# Fitting a minibinder to a Lacticaseibacillus acyl-CoA hydrolase

The target, an acyl-CoA hydrolase from Lacticaseibacillus: MKSSETLATATFRIFPKQLNNHGTVFGGQMMAWLDDVTSVSAQRFARAEIVTGSFDHIRFEQPAKIGDALEIQTYVTGVGTRSLEVFAKLIGEHLMTGERFLVGTAFATYVVVGPDYVAPSLAYDTVEAQAVHAGYAERRSQGKLAVDLDLS

The starting design, a 64-residue minibinder: MNFDFMARGYTADVTVTQFDNPDGTYARRFDNDVFDKDGNLIDKFTSTLFYDKDGNLVRIVEEQ

Predicted starting complex, target first:
Amino acid sequence: MKSSETLATATFRIFPKQLNNHGTVFGGQMMAWLDDVTSVSAQRFARAEIVTGSFDHIRFEQPAKIGDALEIQTYVTGVGTRSLEVFAKLIGEHLMTGERFLVGTAFATYVVVGPDYVAPSLAYDTVEAQAVHAGYAERRSQGKLAVDLDLS
Amino acid sequence: MNFDFMARGYTADVTVTQFDNPDGTYARRFDNDVFDKDGNLIDKFTSTLFYDKDGNLVRIVEEQ
């Protein structure tokens, strides 16, 4: 299986009801979106029952606001015996101009449950996926993401 | 949580806990630890997301 085959993408429009008191989308609503989209990538890889245990190394670069769309792109970037890591890019788009910008990044850890699971092999088939995967062991022991990200 | 400090290279780590009800509804609780650019813990808050039995998000509760 290739990491690109686990790609999940969703786009959300920013509405006033989703904003905090400072005019940004963070907290429960963003976590709901991340949880949904990352779970699709995890399910595509595992094809088995999964549970999520954490979101780690969430990094904020630039806020999404009213007038923006938020696109979440996710794919599997690390595989253990019964665990997997899903990488998430949060990409903003200024809807009036089409300019795209990095809102942030995150990593989700999923655990596969059930007695008959055998992890598929995974090939990291893009330059970005290879670079993100190269940091997998470091992230399990704490580290920062330091790779060039595709915003297209 | 304030977008200004969240947008300037701040980070968060989130622990997820799921609570299942007998009627098929469930909640997912997100415990957030927020760190500044230097790695200092600057905030902790909890977001709990409540789902109906079809998986629709019906309520969000946030606590400090």

The site includes a target strand running from Thr52 to Phe60, a helix carrying Gly28, Met31 and Asp35, and neighboring loops, one of which holds Phe26. The binder's first strand pairs with the target strand through backbone hydrogen bonds, while its other strands face the helix and the Phe26 loop.

All structures here are computed, so every effect on binding is a prediction and none is a measurement. Each candidate is built on the best design so far and compared with it.

## The paired strand and the loop leading into it

Would the binder bind better or worse after V14K + T15I? Far worse, by prediction. In the starting design, binder Val14 rests against target Met31 and Phe55 and hydrogen-bonds to the Phe55 backbone, while binder Thr15 only grazes target Gly53. The candidate cannot be placed reliably, so its contacts are unknown. A charged lysine seems ill suited to that greasy spot, though the two replacements cannot be judged separately.

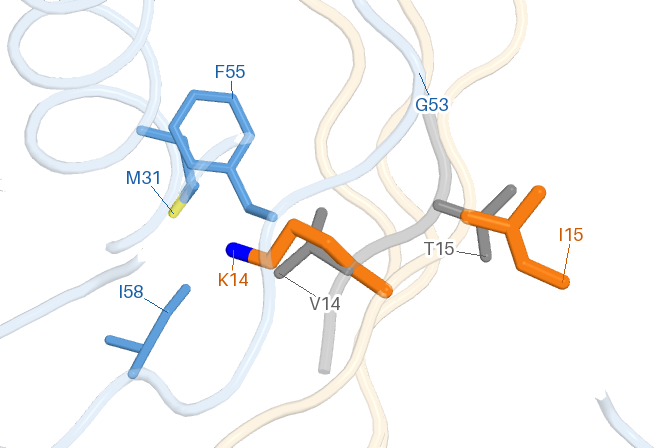
V14K + T15I, with old side chains in gray, new ones in orange, and target Met31, Gly53, Phe55 and Ile58 in blue. In every panel, a dashed line is a polar contact in that particular model; the text goes by what most predictions agree on, which may be fewer bonds.

Does A12E + T15F improve or worsen binding? The prediction is that it worsens it. Binder Ala12 pairs with the backbone of target Ile58 and sits against its side chain, and Thr15 is hardly involved. Again, no dependable binding position emerges. Glutamate may be too long and polar to lie beside Ile58, but the bulky phenylalanine could also be responsible.

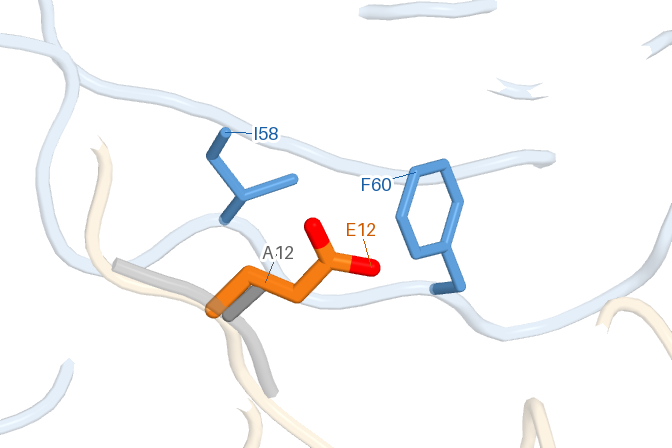
A12E beside target Ile58 and Phe60.

What is the verdict on N2I: tighter, looser or the same? Looser, according to the modeling. Binder Asn2, in the N-terminal loop, has no lasting contact with the target at this stage, yet the isoleucine version has no trustworthy placement. The contacts do not explain this result, and the starting design stays in place.

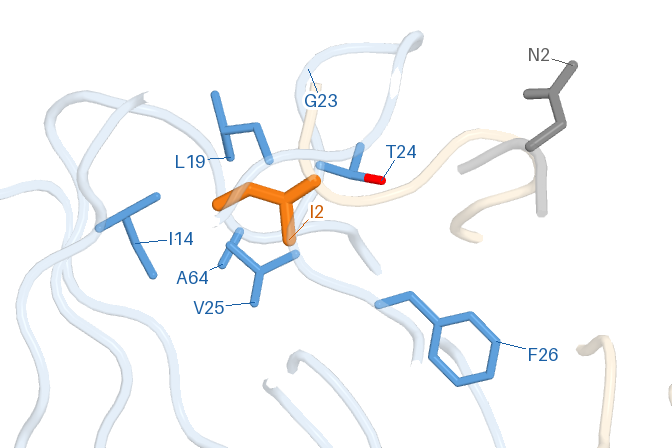
N2I laid onto the earlier design's pose, near target Leu19, Thr24, Val25 and Phe26.

## Around target Met31 and Phe26

True or false: R28E + F30V makes this a weaker binder. True, it is predicted to be much weaker. On the binder's second strand, Arg28 forms a salt bridge with target Asp35, and Phe30 covers target Met31, Asp35 and Phe55. How the candidate would dock is uncertain. Plausibly, glutamate turns attraction to Asp35 into repulsion, while valine is too short to cover what the ring did. Either could account for the loss.

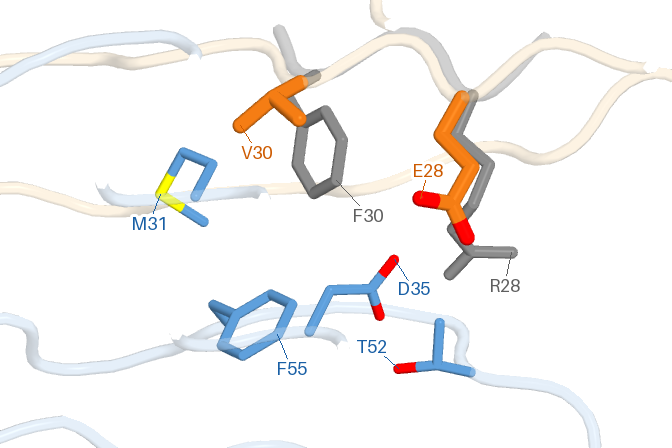
R28E + F30V laid onto the earlier design's pose, with target Met31, Asp35, Thr52 and Phe55.

Is V14I an upgrade on the best design so far? No, it is a large predicted downgrade. Isoleucine keeps the hydrophobic, branched character of binder Val14 and adds just one carbon, yet the fit against target Met31 and Phe55 gives way to a complex that cannot be modeled with confidence. Since this replacement comes alone, it suggests that position 14 has very little room to spare. Lysine may have been too big as well as charged.

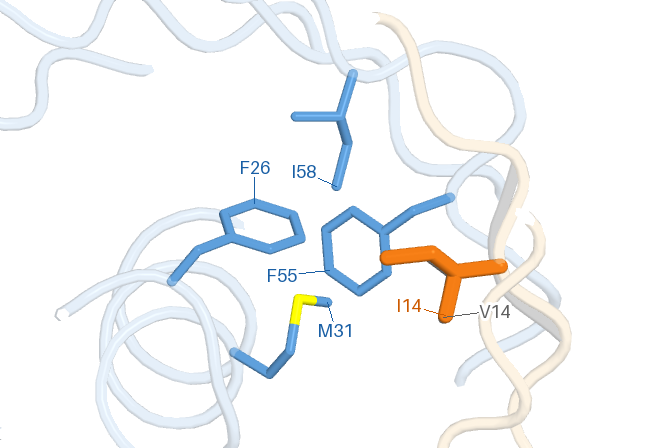
V14I among target Phe26, Met31, Phe55 and Ile58.

What should we expect from N32I + F45Y? Likely improved binding. Binder Asn32 has no regular partner on the target, whereas Ile32 settles against target Phe26. On the third strand, binder Phe45 lies against target Phe26 and Gly27; Tyr45 keeps the Phe26 contact and adds a hydrogen bond to its backbone. More nonpolar cover for the ring and a new polar link could both help. The pair is carried forward in the best design so far.

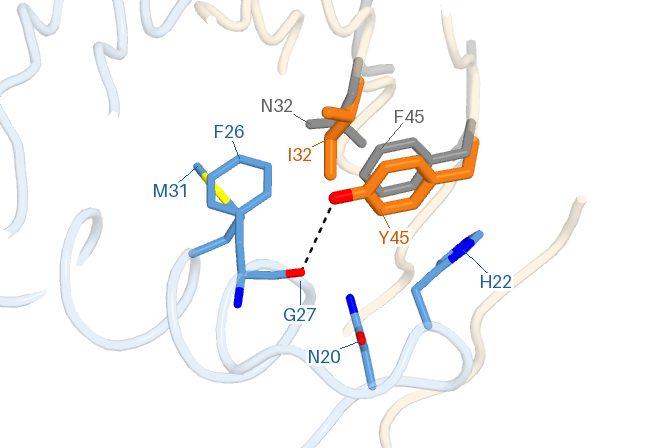
N32I + F45Y around target Phe26, with Asn20, His22, Gly27 and Met31 also drawn.

## Target Asp56 and the start of the helix

Does the binder do better or worse with D4N + D13Y? Much worse, the models suggest. Binder Asp4 has no steady contact, and Asn4 merely brushes target Thr24. Binder Asp13 sits near the like-charged target Asp56 but hydrogen-bonds to the His57 backbone; Tyr13 leans on Asp56 instead.

The whole binder shifts. Its Val14 reaches target Ile58, and its Arg28 gains target Ala32 and a salt bridge to Asp36. However, binder Gly9 and Tyr10 lose their backbone bonds to target Phe60, and binder Arg8 leaves target Glu61. Unzipping that end of the strand pair probably outweighs the gains, whichever replacement causes it.

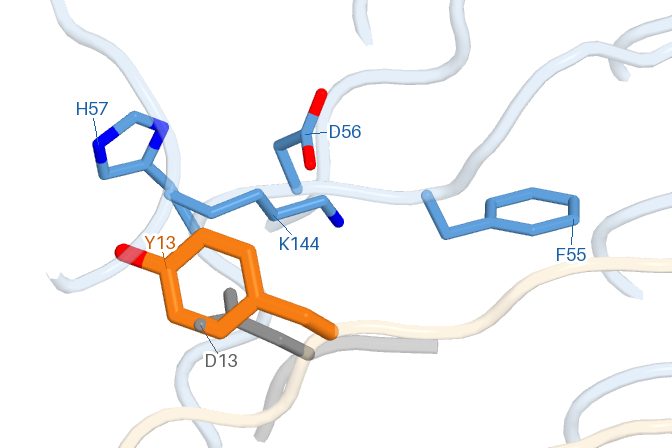
D13Y near target Phe55, Asp56, His57 and Lys144.

Will L49T + E62S improve binding or worsen it? Neither; the prediction looks neutral. Binder Leu49 lies on target Gly28 and Ala32, which the shorter threonine scarcely reaches. Binder Glu62 touches target Asn20 and hydrogen-bonds to the backbones of Asn21 and Gly28, and serine does none of this. Binder Ser47 also loses its bond to Gly28, while binder Phe3 gains target Phe26. The lost contacts may contribute little, or the new one may compensate. Neither replacement is kept.

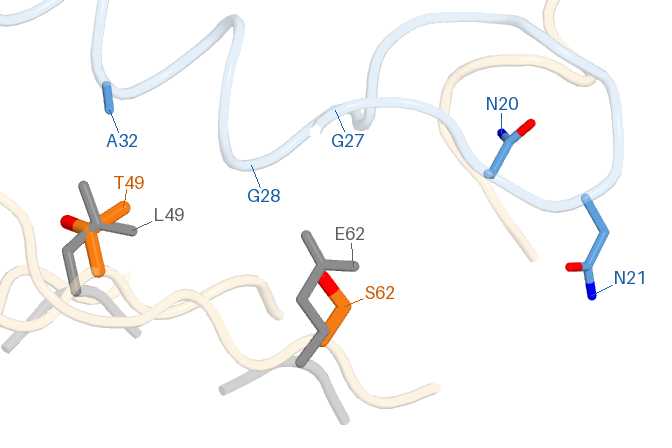
L49T + E62S facing target Asn20, Asn21, Gly27, Gly28 and Ala32.

## The binder's N-terminal loop and neighboring strands

How does M6P come out: tighter, looser or unchanged? Tighter, as modeled. Binder Met6 touches target Thr24, Phe26 and Phe60. Proline gives up Thr24 but stays against both aromatic rings. The binder also repositions, so that the backbone of its Phe3 hydrogen-bonds to target Asn20, and its Asp4 meets and hydrogen-bonds to target His22. Proline restricts the backbone, which may hold the loop in a shape that suits this surface. M6P joins the best design so far.

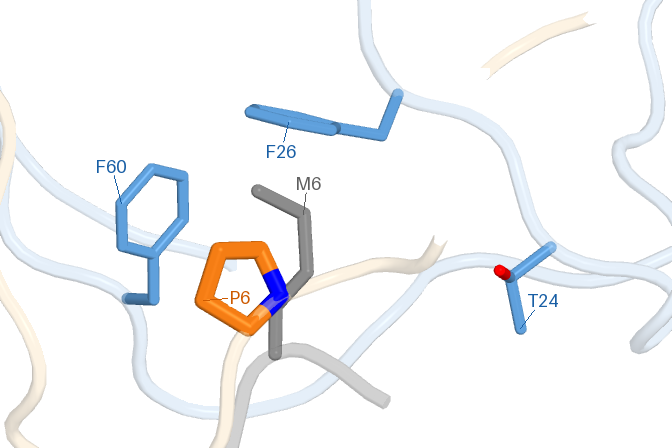
M6P beside target Thr24, Phe26 and Phe60.

True or false: R8K + F30R weakens binding. True, and the predicted loss is large. Binder Lys8 still touches target Glu61 but lacks the salt bridge that Arg8 makes. Binder Arg30 gains a salt bridge to target Asp35 and keeps Met31, but loses the contact Phe30 has with Phe55. Nearby, binder Ser47 and Leu49 come off target Gly28, and binder Ile60 comes off Gln29. Both candidates that remove Phe30 fare badly, hinting that its ring matters more than an extra charge pair, although neither changes it alone.

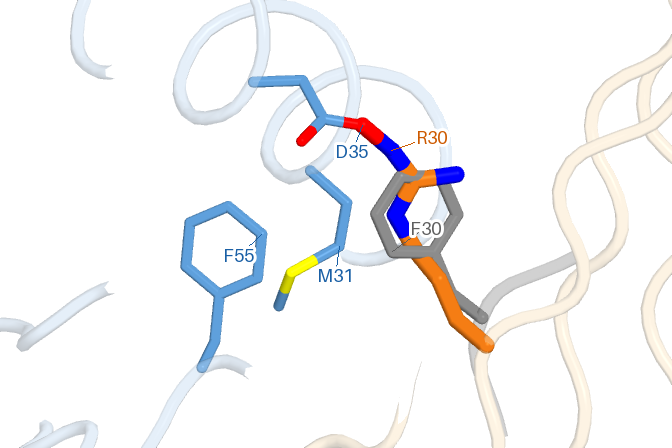
F30R with target Met31, Asp35 and Phe55.

Is M1R + T15P a step up from the best design so far? Yes, it is a predicted upgrade. Binder Met1 grazes target Leu19, and Arg1 grazes Asn21 instead. Binder Thr15 now has no persistent contact, whereas Pro15 lightly touches target Gly53 and Ser54, and binder Val16 gains Ser54. These small changes explain little. Proline might shape the strand to follow its partner, but the credit cannot be divided, and both replacements go forward.

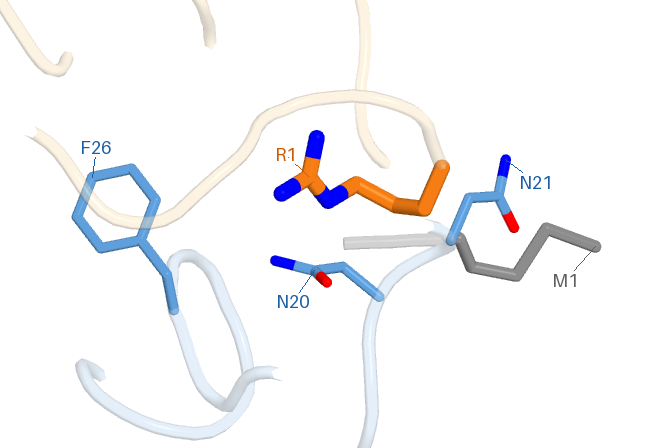
M1R near target Asn20, Asn21 and Phe26.

What is the expected effect of Q18R + R28K? Binding is likely comparable to the best design so far. Binder position 18 stays clear of the target as either glutamine or arginine. At binder position 28, lysine preserves the salt bridge to target Asp35 but drops arginine's hydrogen bond to Thr52. Set beside the earlier glutamate candidate, this suggests that the positive charge matters more than which residue supplies it. The pair is not adopted.

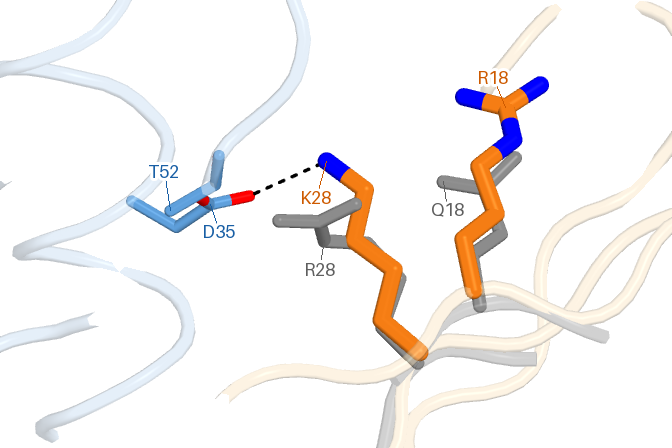
Q18R + R28K, with target Asp35 and Thr52.

Would F5P leave the binder better or worse off? Worse, in the prediction. By this stage, binder Phe5 nestles among target Phe26, Met30, Phe60, Gln62, Pro63 and Val103. Proline leaves that largely hydrophobic pocket and touches target His22 and Thr24 instead. Binder Phe3 loses its backbone bond to target Asn20, and binder Pro6 loses Phe26. The large ring apparently anchors the loop, a job that proline is too small to do.

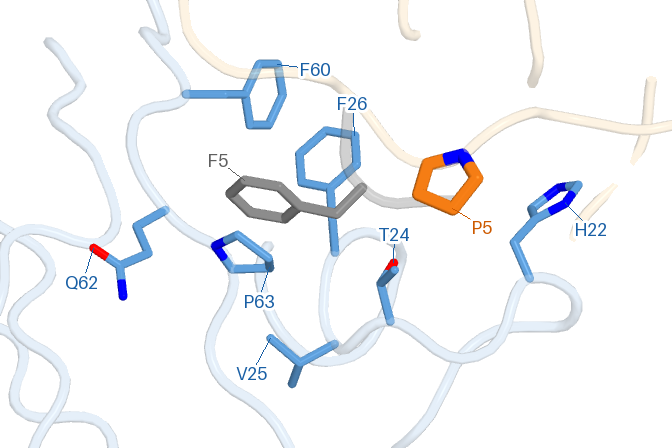
F5P with target His22, Thr24, Phe26, Phe60, Gln62 and Pro63.

## Along the target strand, from Glu61 to Phe55

Does R8P + Y45L help binding or hurt it? Neither, as far as the modeling shows. Binder Pro8 stays against target Glu61 without the hydrogen bond Arg8 makes to its backbone. Binder Leu45 only skims target Phe26 and Gly27, where Tyr45 makes fuller contact. Unless the effects cancel, neither original side chain is essential, which also points toward F30R as the likelier problem in R8K + F30R. The best design so far is unchanged.

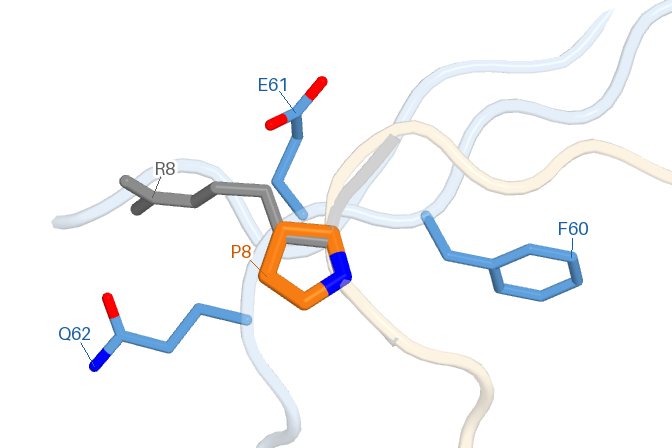
R8P beside target Phe60, Glu61 and Gln62.

Tighter, looser or the same with D13H + D43N? About the same, by prediction. Binder His13 replaces the like-charge encounter with target Asp56 by a hydrogen bond to it, but gives up Asp13's bond to the His57 backbone. That may be an even trade. Binder position 43 has no stable contact before or after. As with tyrosine earlier, removing the charge at position 13 brings no evident benefit, and the candidate is set aside.

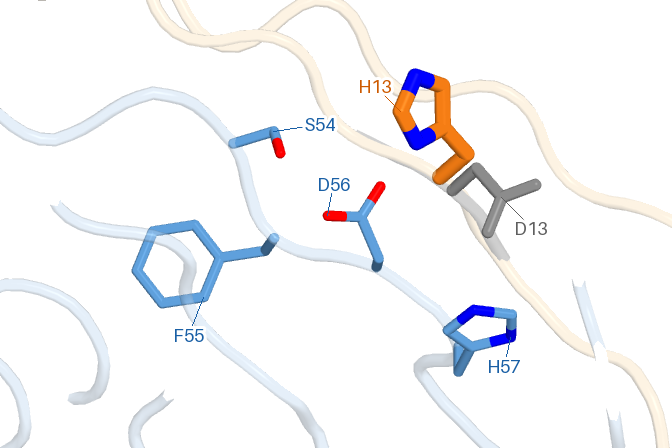
D13H next to target Ser54, Phe55, Asp56 and His57.

True or false: V14W + Y45S makes the binder weaker. True, it is expected to be far weaker. Binder Val14 touches target Met31 and pairs with the Phe55 backbone. Tryptophan keeps both and spreads onto target Phe26, Met30, Leu34, Ile58 and the rest of Phe55. Meanwhile, binder Ser45 abandons tyrosine's contacts with target Phe26 and Gly27. Binder Ile32 and Ser47 gain target Met31, but Ser47 loses its bond to Gly28.

The added contacts may reflect crowding, which would agree with the lysine and isoleucine results, though losing the ring at position 45 could contribute too. Neither replacement is kept.

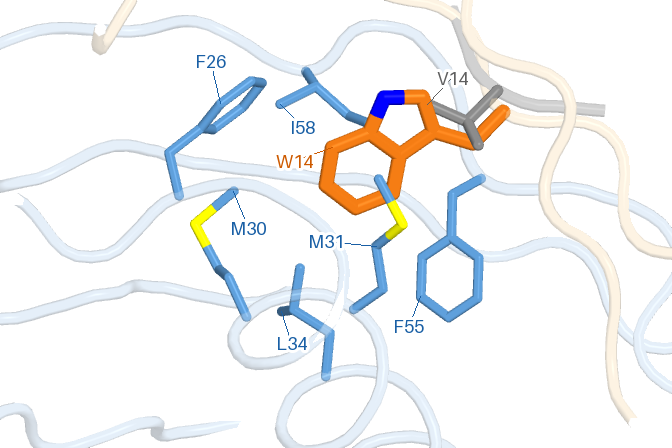
V14W among target Phe26, Met30, Met31, Leu34, Phe55 and Ile58.

## What this target wants

The best design overall carries M1R + M6P + T15P + N32I + F45Y. It is predicted to bind far better than the starting design, with a confidently modeled interface.

Its sequence: RNFDFPARGYTADVPVTQFDNPDGTYARRFDIDVFDKDGNLIDKYTSTLFYDKDGNLVRIVEEQ

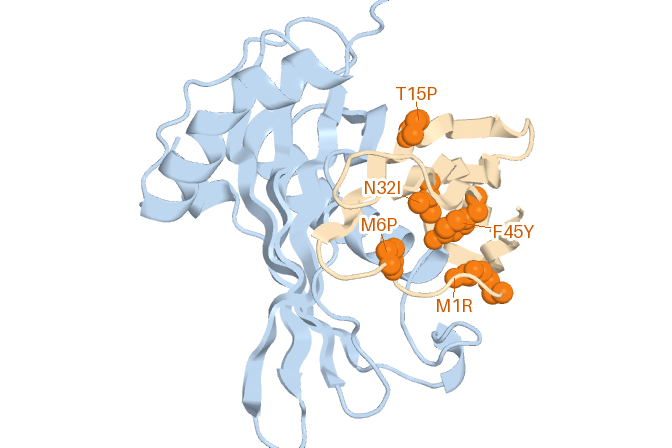
The whole final complex, with the target in pale blue, the binder in pale orange and the side chains that differ from the start as orange spheres.

The predictions favor an intact strand pair, with binder Gly9, Tyr10, Ala12, Val14 and Val16 bonded to the target backbone between Gly53 and Phe60. Small nonpolar side chains seem to suit this seam: valine at binder position 14 and, less certainly, alanine at 12.

In the binder's loop, they favor a large aromatic at position 5 to fill the pocket by target Phe26 and Phe60, proline at 6, and asparagine at 2, which hydrogen-bonds to target Asn21 in the final model. Facing the helix, they appear to favor a positive charge at binder position 28 for target Asp35, and phenylalanine at 30 over target Met31 and Phe55. Binder Ile32 with Tyr45, and Arg1 with Pro15, are supported only as pairs, while positions 8, 13, 18, 43, 49 and 62 tolerate at least some change.

The models argue against enlarging binder Val14, removing the rings at positions 5 or 30, putting a negative charge opposite target Asp35, or gaining side-chain contacts at the expense of the backbone pairing.